Mutational analysis of an antibody Fv against an acyl carrier protein

The target is the acyl carrier protein of Paenibacillus: MDPSQQIRELIIEVTKLEQDTPFSPDLPLSELGLHSMRVVELIVKLETAFDIEISDDVTVEDFQTLQHIISLVEGILNE

The starting Fv, numbered sequentially along each chain, is: VH: EVQLVESGGGLVQPGGSLRLSCAASEFPFSRSIMSWVRQAPGKGLEWVSVIVNKTMAYYADSVKGRFTISRDNSKNTLYLQMNSLRAEDTGVYYCARNDDGYFDYWGQGTLVTVSS VL: DIQMTQSPSSLSASVGDRVTITCQASQDILDDLNWYQQKPGKAPKLLIFDASNLYTGVPSRFSASGSGTDFTFTISSLQPEDIATYYCHQAYSVPQTFGQGTRLEIK

Predicted complex (target, then binder):
Amino acid sequence: MDPSQQIRELIIEVTKLEQDTPFSPDLPLSELGLHSMRVVELIVKLETAFDIEISDDVTVEDFQTLQHIISLVEGILNE
Amino acid sequence: EVQLVESGGGLVQPGGSLRLSCAASEFPFSRSIMSWVRQAPGKGLEWVSVIVNKTMAYYADSVKGRFTISRDNSKNTLYLQMNSLRAEDTGVYYCARNDDGYFDYWGQGTLVTVSS
Amino acid sequence: DIQMTQSPSSLSASVGDRVTITCQASQDILDDLNWYQQKPGKAPKLLIFDASNLYTGVPSRFSASGSGTDFTFTISSLQPEDIATYYCHQAYSVPQTFGQGTRLEIK
């Protein structure tokens, strides 16, 4: 499956939106309700889905948009 | 069914240290967010700490710099290292699983008493 | 930090009564609010998650509603086994916080 589609689905899951809710890759995810603890939940779901470990040096900017999260995940996968 | 069993509580003098353990079973511990929640005698619940993965953790202001949450996924065990203990740290310490923003399973708790 | 204020701190009611407990957040927490029951000498037990969802196995006399800053928990017909302390809990941000609790007694 395309990583970007997987990540989109996980964002929809943690923000409790309807399945297939559309949003721009550049939309600030805080506008979808992705706040503090929901970011924590998303981190665990990303680690499980991609079999990766996300370190404690990630920043709020890494989770600002779908595109930022894609870049984070792809960066870890290419290490 | 999910089981969480805390241990390591006891009587300790102010300034002392204790290490609490929580043995977990019947769920995928390594992919679960885990928390410690405490309760002073006759008082309400107080969140203490959460561990997200092996490295990412957060703490209540009252314990920052003194307590360290950690996990050993190979042993399905959650830990709380408590240093520089104070009388106000006295209470029952619960280990809890943090399923999607709520604590669906709790251990029975272990009592920590900080007293001279 | 998000402060959670429960009301009342304690109450006494008769079997069969409707009981209402409220919880107010110091800022908007969407629906990231949970309710727990704690009986004396026992660990807390989840009743309601995400403001209004009844956790599996919880009797239907328990319900809750609200969003944003104002939340309500209701027992429609109080039973003797409902003697407990009830807590609200925000899971919107770290540090997570609980209300101070509402002690419920049967008269």
């Amino acid at each position: 499956m395309d990583p970007s589609q997987q990540i989109r689905e996980l964002i929809i899951e943690v923000t409790k939106l309807e399945q297939d809710t559309p949003f721009s890759p550049d939309l600030p995810l805080s506008e979808l309700g992705l706040h503090s603890m929901r970011v924590v939940e998303l981190i665990v779901k990303l680690e499980t889905a991609f079999d990766i470990e996300i370190s404690d040096d990630v920043t709020v900017e890494d989770f600002q948009t779908l595109q930022h999260i894609i870049s984070l995940v792809e960066g870890i996968l290419n290490e | 069914e999910v089981q969480l069993v805390e241990s390591g509580g006891g009587l300790v003098q102010p300034g002392g240290s204790l290490r609490l353990s929580c043995a977990a079973s019947e769920f995928p511990f390594s992919r679960s967010i885990m928390s410690w929640v405490r309760q002073a005698p006759g008082k309400g619940l107080e969140w203490v700490s959460v561990i997200v993965n092996k490295t990412m953790a957060y703490y209540a202001d009252s314990v920052k710099g003194r307590f360290t949450i950690s996990r050993d996924n190979s042993k399905n065990t959650l830990y709380l290292q408590m240093n520089s203990l104070r009388a106000e740290d006295t209470g029952v310490y619960y280990c809890a699983r943090n399923d999607d923003g709520y604590f669906d399973y709790w251990g029975q708790g272990t009592l920590v008493t900080v007293s001279s | 930090d998000i402060q959670m204020t429960q009301s009342p701190s304690s109450l006494s009611a008769s079997v069969g009564d409707r009981v209402t407990i409220t919880c107010q957040a110091s800022q908007d927490i969407l629906d990231d609010l949970n309710w727990y029951q704690q009986k004396p000498g026992k660990a807390p037990k989840l009743l309601i998650f995400d403001a209004s969802n009844l956790y599996t196995g919880v009797p239907s006399r328990f319900s809750a509603s609200g969003s944003g800053t104002d939340f309500t928990f209701t027992i429609s017909s109080l039973q003797p086994e409902d003697i407990a302390t009830y807590y609200c809990h925000q899971a919107y941000s770290v540090p997570q916080t609980f209300g101070q609790g509402t002690r419920l007694e049967i008269k």

All structures and outcomes described here are computed predictions, not laboratory measurements.

1. The first candidate is heavy N53→E + light Q96→Y. In the parent, the best design so far, heavy N53 hydrogen-bonds to target E47 and the backbone of target I54, while light Q96 rests against target M37. The mutations are predicted to make the Fv bind far worse. No reliable placement emerges, so the cause is uncertain, but the glutamate may repel target E47 and the tyrosine may crowd target M37.

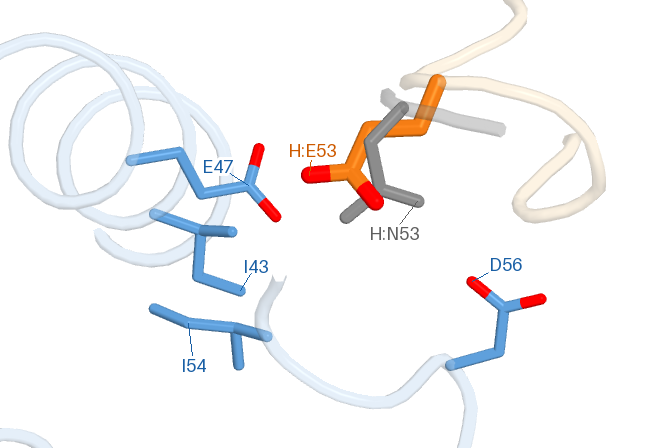
Heavy N53→E, with the old side chain in gray, the new one in orange and target I43, E47, I54 and D56 in blue. Only one of the repeated predictions is pictured each time, with dashes for its possible hydrogen bonds; the text counts only contacts that most of the models share.

2. Heavy I33→T + heavy D100→N + light D32→K alters residues that respectively cover target V40, E41 and V44, pair with target K45, and pair with target K16 and R38. The combination seems to hurt predicted binding greatly. The Fv shifts, the threonine only grazes target V40, and the lysine reaches target E41 but lies near target R38. Lost hydrophobic packing and charge repulsion may both contribute.

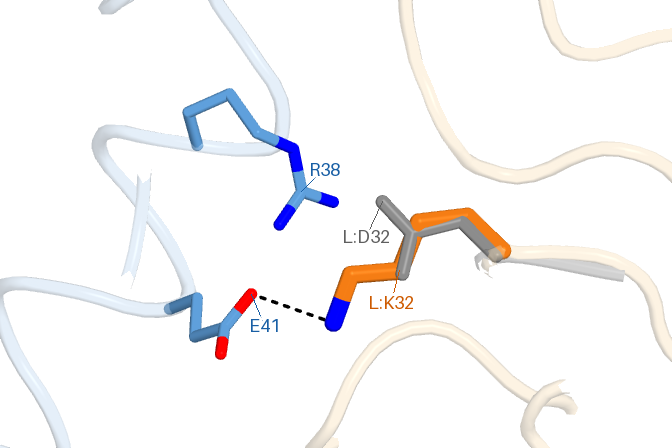
Light D32→K with target R38 and E41, the parent overlaid on the new pose.

3. Heavy N53→I + heavy D100→S replaces the amide bonded to target E47 and I54 and the acid paired with target K45. The modelled complex seems much more loosely bound. Both new side chains make only glancing contact, and light Y92 loses its backbone bond to target M37. An isoleucine side chain cannot reproduce the hydrogen bonds of asparagine, which probably accounts for part of the loss.

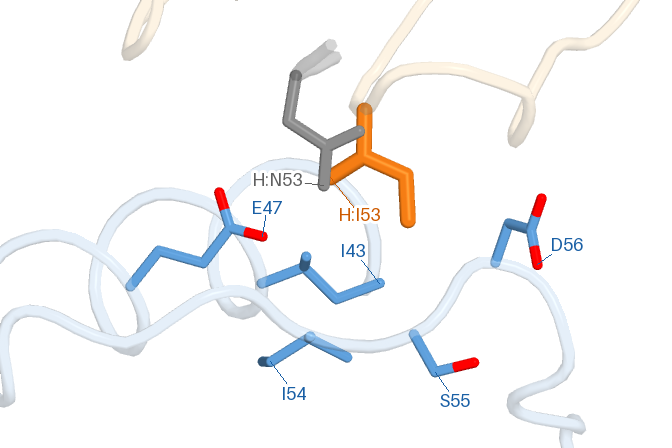
Heavy N53→I with target I43, E47, I54, S55 and D56.

4. In heavy R31→E + heavy V52→E, the original arginine forms a salt bridge with target D51 and the valine sits on target V40. When these mutations are applied, binding is predicted to weaken sharply. Heavy E52 meets target I43 but lies close to target E47, and heavy N53 loses its hydrogen bonds. Added negative charge appears ill suited to this acidic side of the target.

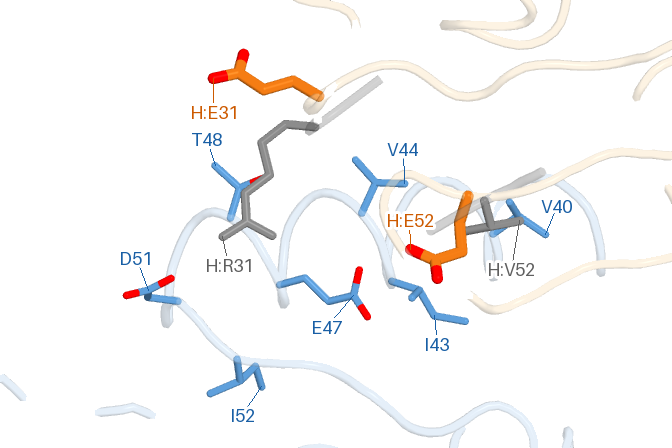
Heavy R31→E + heavy V52→E with target residues including V40, I43, E47 and D51.

5. Next comes heavy T55→Y + light L30→E + light Y92→H. Heavy T55 contacts target D56, light L30 skims target G33, H35 and R38, and light Y92 bonds to target H35 and the backbone of target M37. We would expect weaker binding than the parent's. Heavy Y55 spreads over target E53, S55 and D56, and light E30 takes over target R38 from light D31. Light H92 holds target H35 but loses the backbone bond, a cost that may outweigh the added contacts.

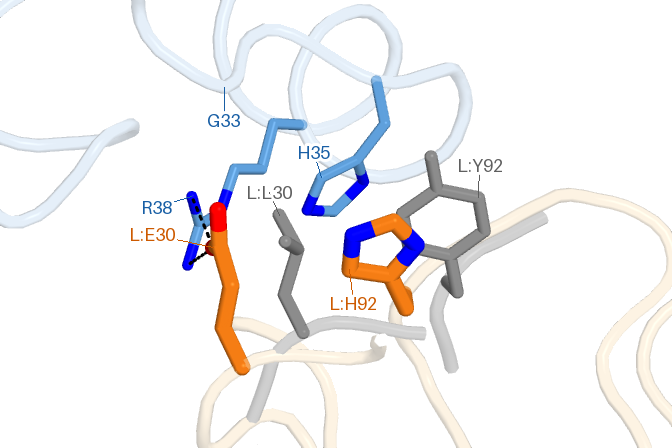
Light L30→E + light Y92→H with target G33, H35 and R38.

6. Heavy N53→L + heavy T55→S + light D32→T changes the respective partners of target E47 and I54, target D56, and target K16 and R38. The modelled complex suggests looser binding than the parent's. The leucine lies against target I43, E47 and I54 without hydrogen bonds, the serine bonds to target D56, and the threonine makes no lasting contact. Light Y92 again loses its bond to target M37. The new contacts apparently do not repay the lost polar ones.

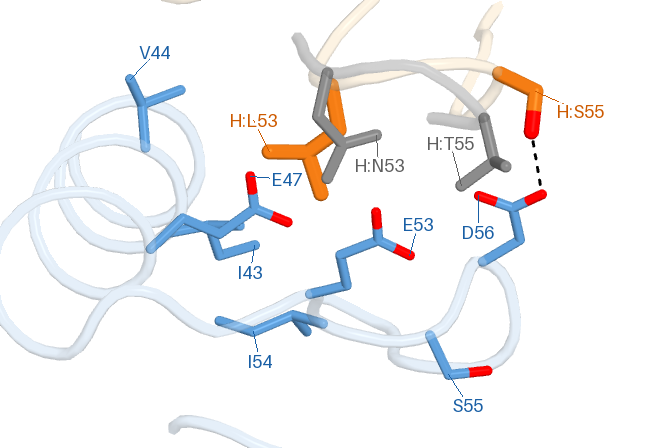
Heavy N53→L + heavy T55→S with target residues including I43, E47, I54 and D56.

7. Heavy I33→E + light L30→S + light D32→E replaces the isoleucine over target V40, E41 and V44, the leucine skimming target G33, H35 and R38, and the aspartate bridging target K16 and R38. These mutations are predicted to make the Fv bind much worse. The complex is too uncertain to assign contacts, although burying a carboxylate among the target's valines, beside its E41, would plausibly be costly.

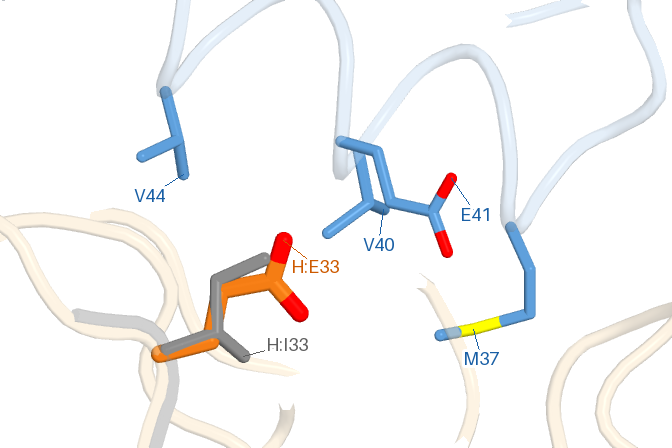
Heavy I33→E with target M37, V40, E41 and V44.

8. In heavy G101→P + light Y92→E, the original glycine makes a backbone hydrogen bond to target E41, and the tyrosine engages target H35 and M37. The pair seems to damage predicted binding severely. The Fv finds no dependable position on the target. Proline lacks an amide hydrogen and constrains the loop, while glutamate offers no ring to target H35; either could be responsible.

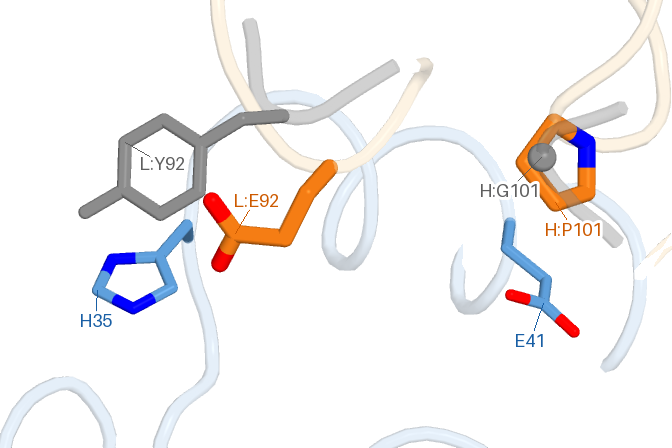
Heavy G101→P + light Y92→E with target H35 and E41.

9. Heavy R31→G + heavy V52→T + heavy Y58→N affects the salt bridge to target D51 and the residues that respectively press on and brush target V40. The computed complex seems more loosely bound. Heavy T52 now meets target V44, heavy N53 loses its hydrogen bonds, and heavy D100 parts from target K45. A similar rearrangement accompanies candidate 4, suggesting that heavy V52 helps keep its loop in register.

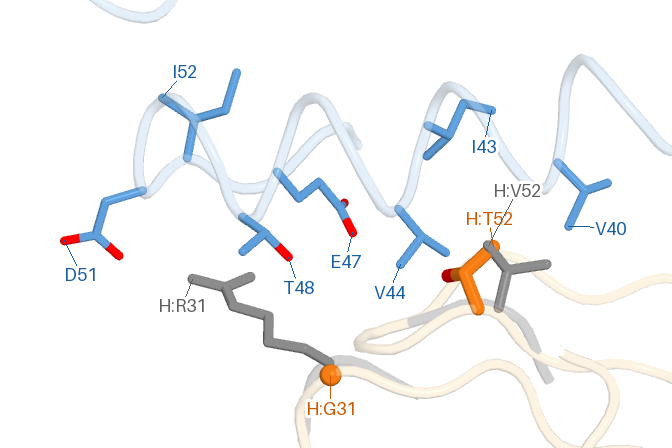
Heavy R31→G + heavy V52→T with target residues including V40, V44, E47 and D51.

10. Heavy R31→K + light D31→G changes the salt-bridge partners of target D51 and R38, respectively. With these mutations, predicted binding should persist essentially unchanged, and the parent is retained. The lysine only brushes target V44 and T48, the glycine has no persistent contact, and light S93 settles against target H35. The lost bridges appear dispensable, perhaps because water competes for such charges.

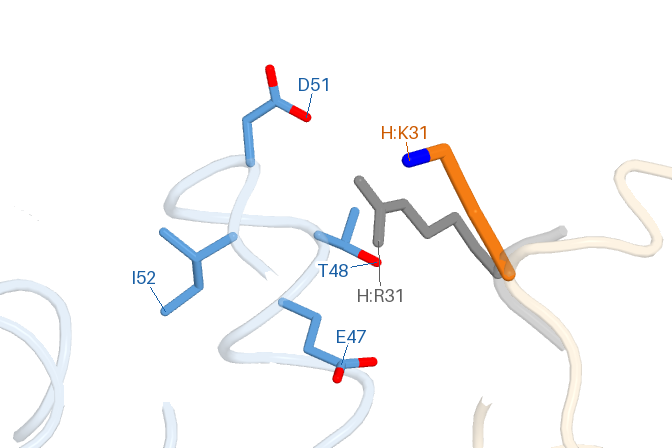
Heavy R31→K with target E47, T48, D51 and I52.

11. In heavy D100→M + light S93→N, the original aspartate pairs with target K45 and the serine lightly touches target S36 and M37. We would expect binding on par with the parent's, and neither mutation is kept. The methionine lies along target V14, E41 and K45, and the asparagine hydrogen-bonds to target S36. Either the salt bridge matters little or these contacts offset its loss.

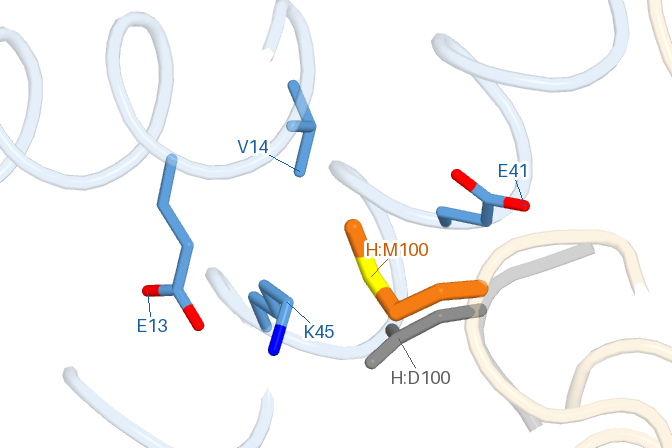
Heavy D100→M with target E13, V14, E41 and K45.

12. Heavy R31→P + heavy D100→E + light D32→E alters the respective salt bridges to target D51, target K45, and target K16 and R38. The modelled complex suggests that this loosens binding. The proline makes little contact, and heavy E100 forms a backbone hydrogen bond to target R38. Light E32 keeps target R38 but trades target K16 for H35, while light D31 loses its salt bridge and light Y92 its backbone bond. The longer acid may unsettle its neighbours.

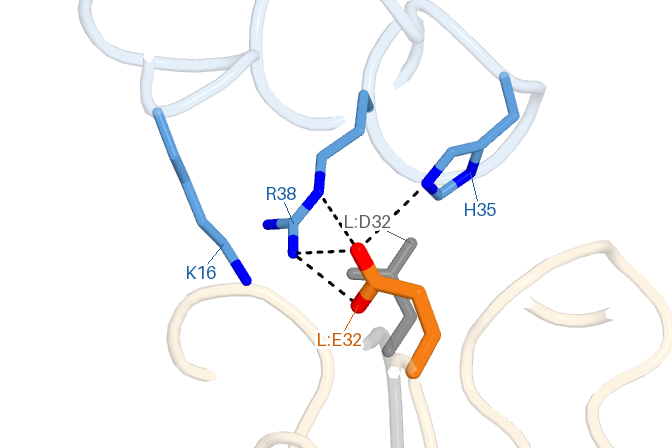
Light D32→E with target K16, H35 and R38.

13. Heavy M56→I + heavy N98→L replaces a methionine lying against target I43 and D56 and an asparagine that scarcely reaches target M37. The pair is predicted to make the Fv bind better, and this candidate becomes the parent. Heavy I56 extends its contacts to target I54 and S55, heavy V52 gains target I43, and heavy T55 bonds to the backbone of target D56. Heavy L98 only grazes target M37 and E41. Closer packing probably outweighs the salt bridges lost by heavy D100 and light D31.

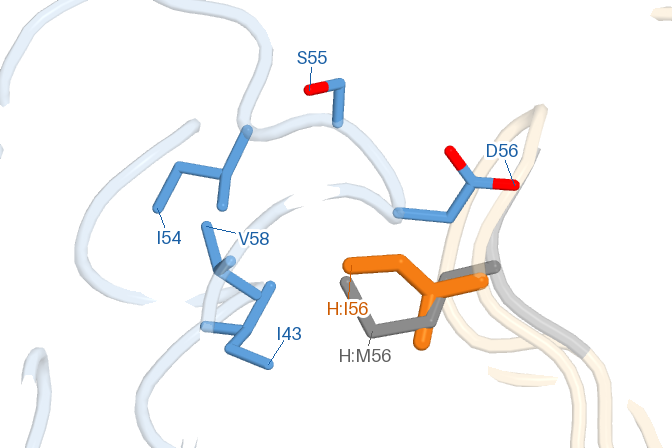
Heavy M56→I with target I43, I54, S55, D56 and V58.

14. Heavy Y58→F + heavy L98→F + light D32→T is made on this parent, where heavy Y58 rests on target V40, heavy L98 grazes target M37 and E41, and light D32 bridges target K16 and R38. The set seems to help predicted binding and is carried forward. Heavy F98 now lies squarely against target M37 and E41, whereas heavy F58 and light T32 touch the target only faintly. The ring at heavy 98 may fill space that leucine leaves empty, though its contribution is not isolated.

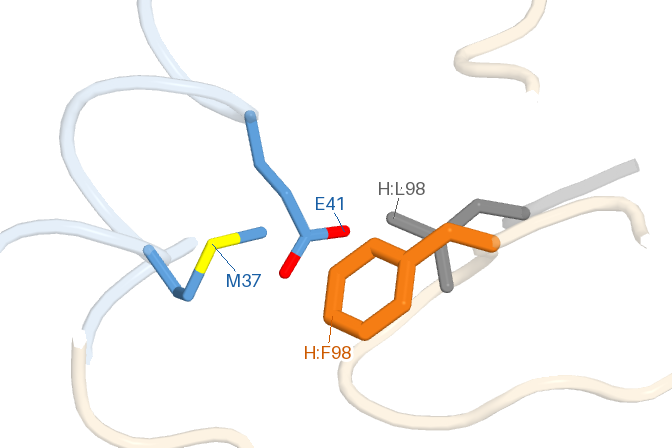
Heavy L98→F with target M37 and E41.

15. In heavy G101→D + heavy Y102→R + light T32→A, the original glycine makes a backbone bond to target E41, the tyrosine has no regular contact, and the threonine brushes target H35. The modelled complex seems more tightly bound, and the mutations are kept. Heavy D101 preserves the backbone bond and forms salt bridges with target K16 and R38, the former partners of light D32. Light A32 remains marginal. The new pairing probably outweighs the like charges that heavy D101 brings near target E41 and heavy R102 near target K16.

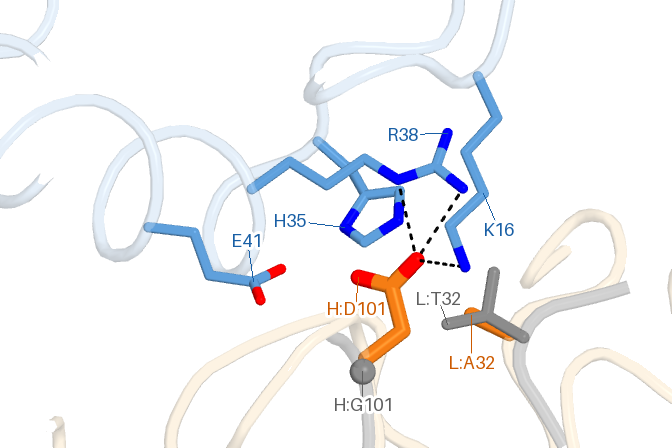
Heavy G101→D + light T32→A with target K16, H35, R38 and E41.

Candidate 15 is the best design overall and is predicted to bind far better than the starting Fv. It carries heavy M56→I + heavy Y58→F + heavy N98→F + heavy G101→D + heavy Y102→R + light D32→A.

Its sequence is: VH: EVQLVESGGGLVQPGGSLRLSCAASEFPFSRSIMSWVRQAPGKGLEWVSVIVNKTIAFYADSVKGRFTISRDNSKNTLYLQMNSLRAEDTGVYYCARFDDDRFDYWGQGTLVTVSS VL: DIQMTQSPSSLSASVGDRVTITCQASQDILDALNWYQQKPGKAPKLLIFDASNLYTGVPSRFSASGSGTDFTFTISSLQPEDIATYYCHQAYSVPQTFGQGTRLEIK

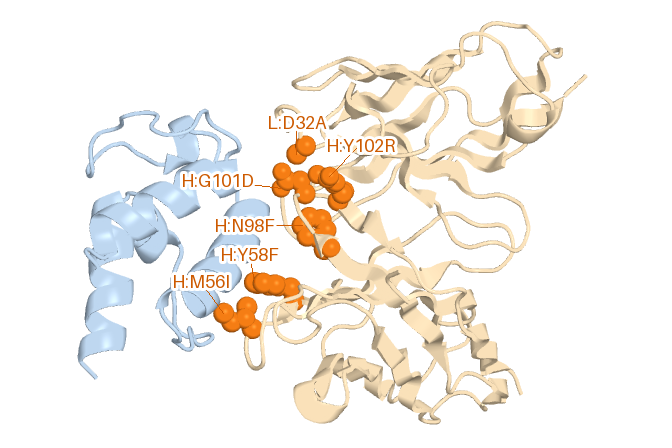
The whole final complex, with the target in pale blue, the Fv in pale orange and side chains that differ from the start as orange spheres.

Because every candidate combines mutations, preferences at single positions remain inferences. The predictions favor hydrophobic cover of the target's helical face from M37 to V44: isoleucine at heavy 33, valine at heavy 52, isoleucine at heavy 56 and phenylalanine at heavy 98. They also favor keeping the flanking hydrogen bonds, from heavy N53 to target E47 and I54 and from light Y92 to target H35 and M37, with light Q96 against target M37.

Acidic side chains are favored opposite target K16 and R38. Heavy D101 reaches both, and heavy D100 and light D50 also pair with target K16, while light 32 can be small and neutral. Salt bridges to target K45 and D51 appear optional. The predictions disfavor acids at heavy 33, 52 and 53, near target E41 and E47, as well as threonine at heavy 33 or 52, aliphatic replacements for heavy N53, proline at heavy 101, and changes that break the backbone bond between light Y92 and target M37.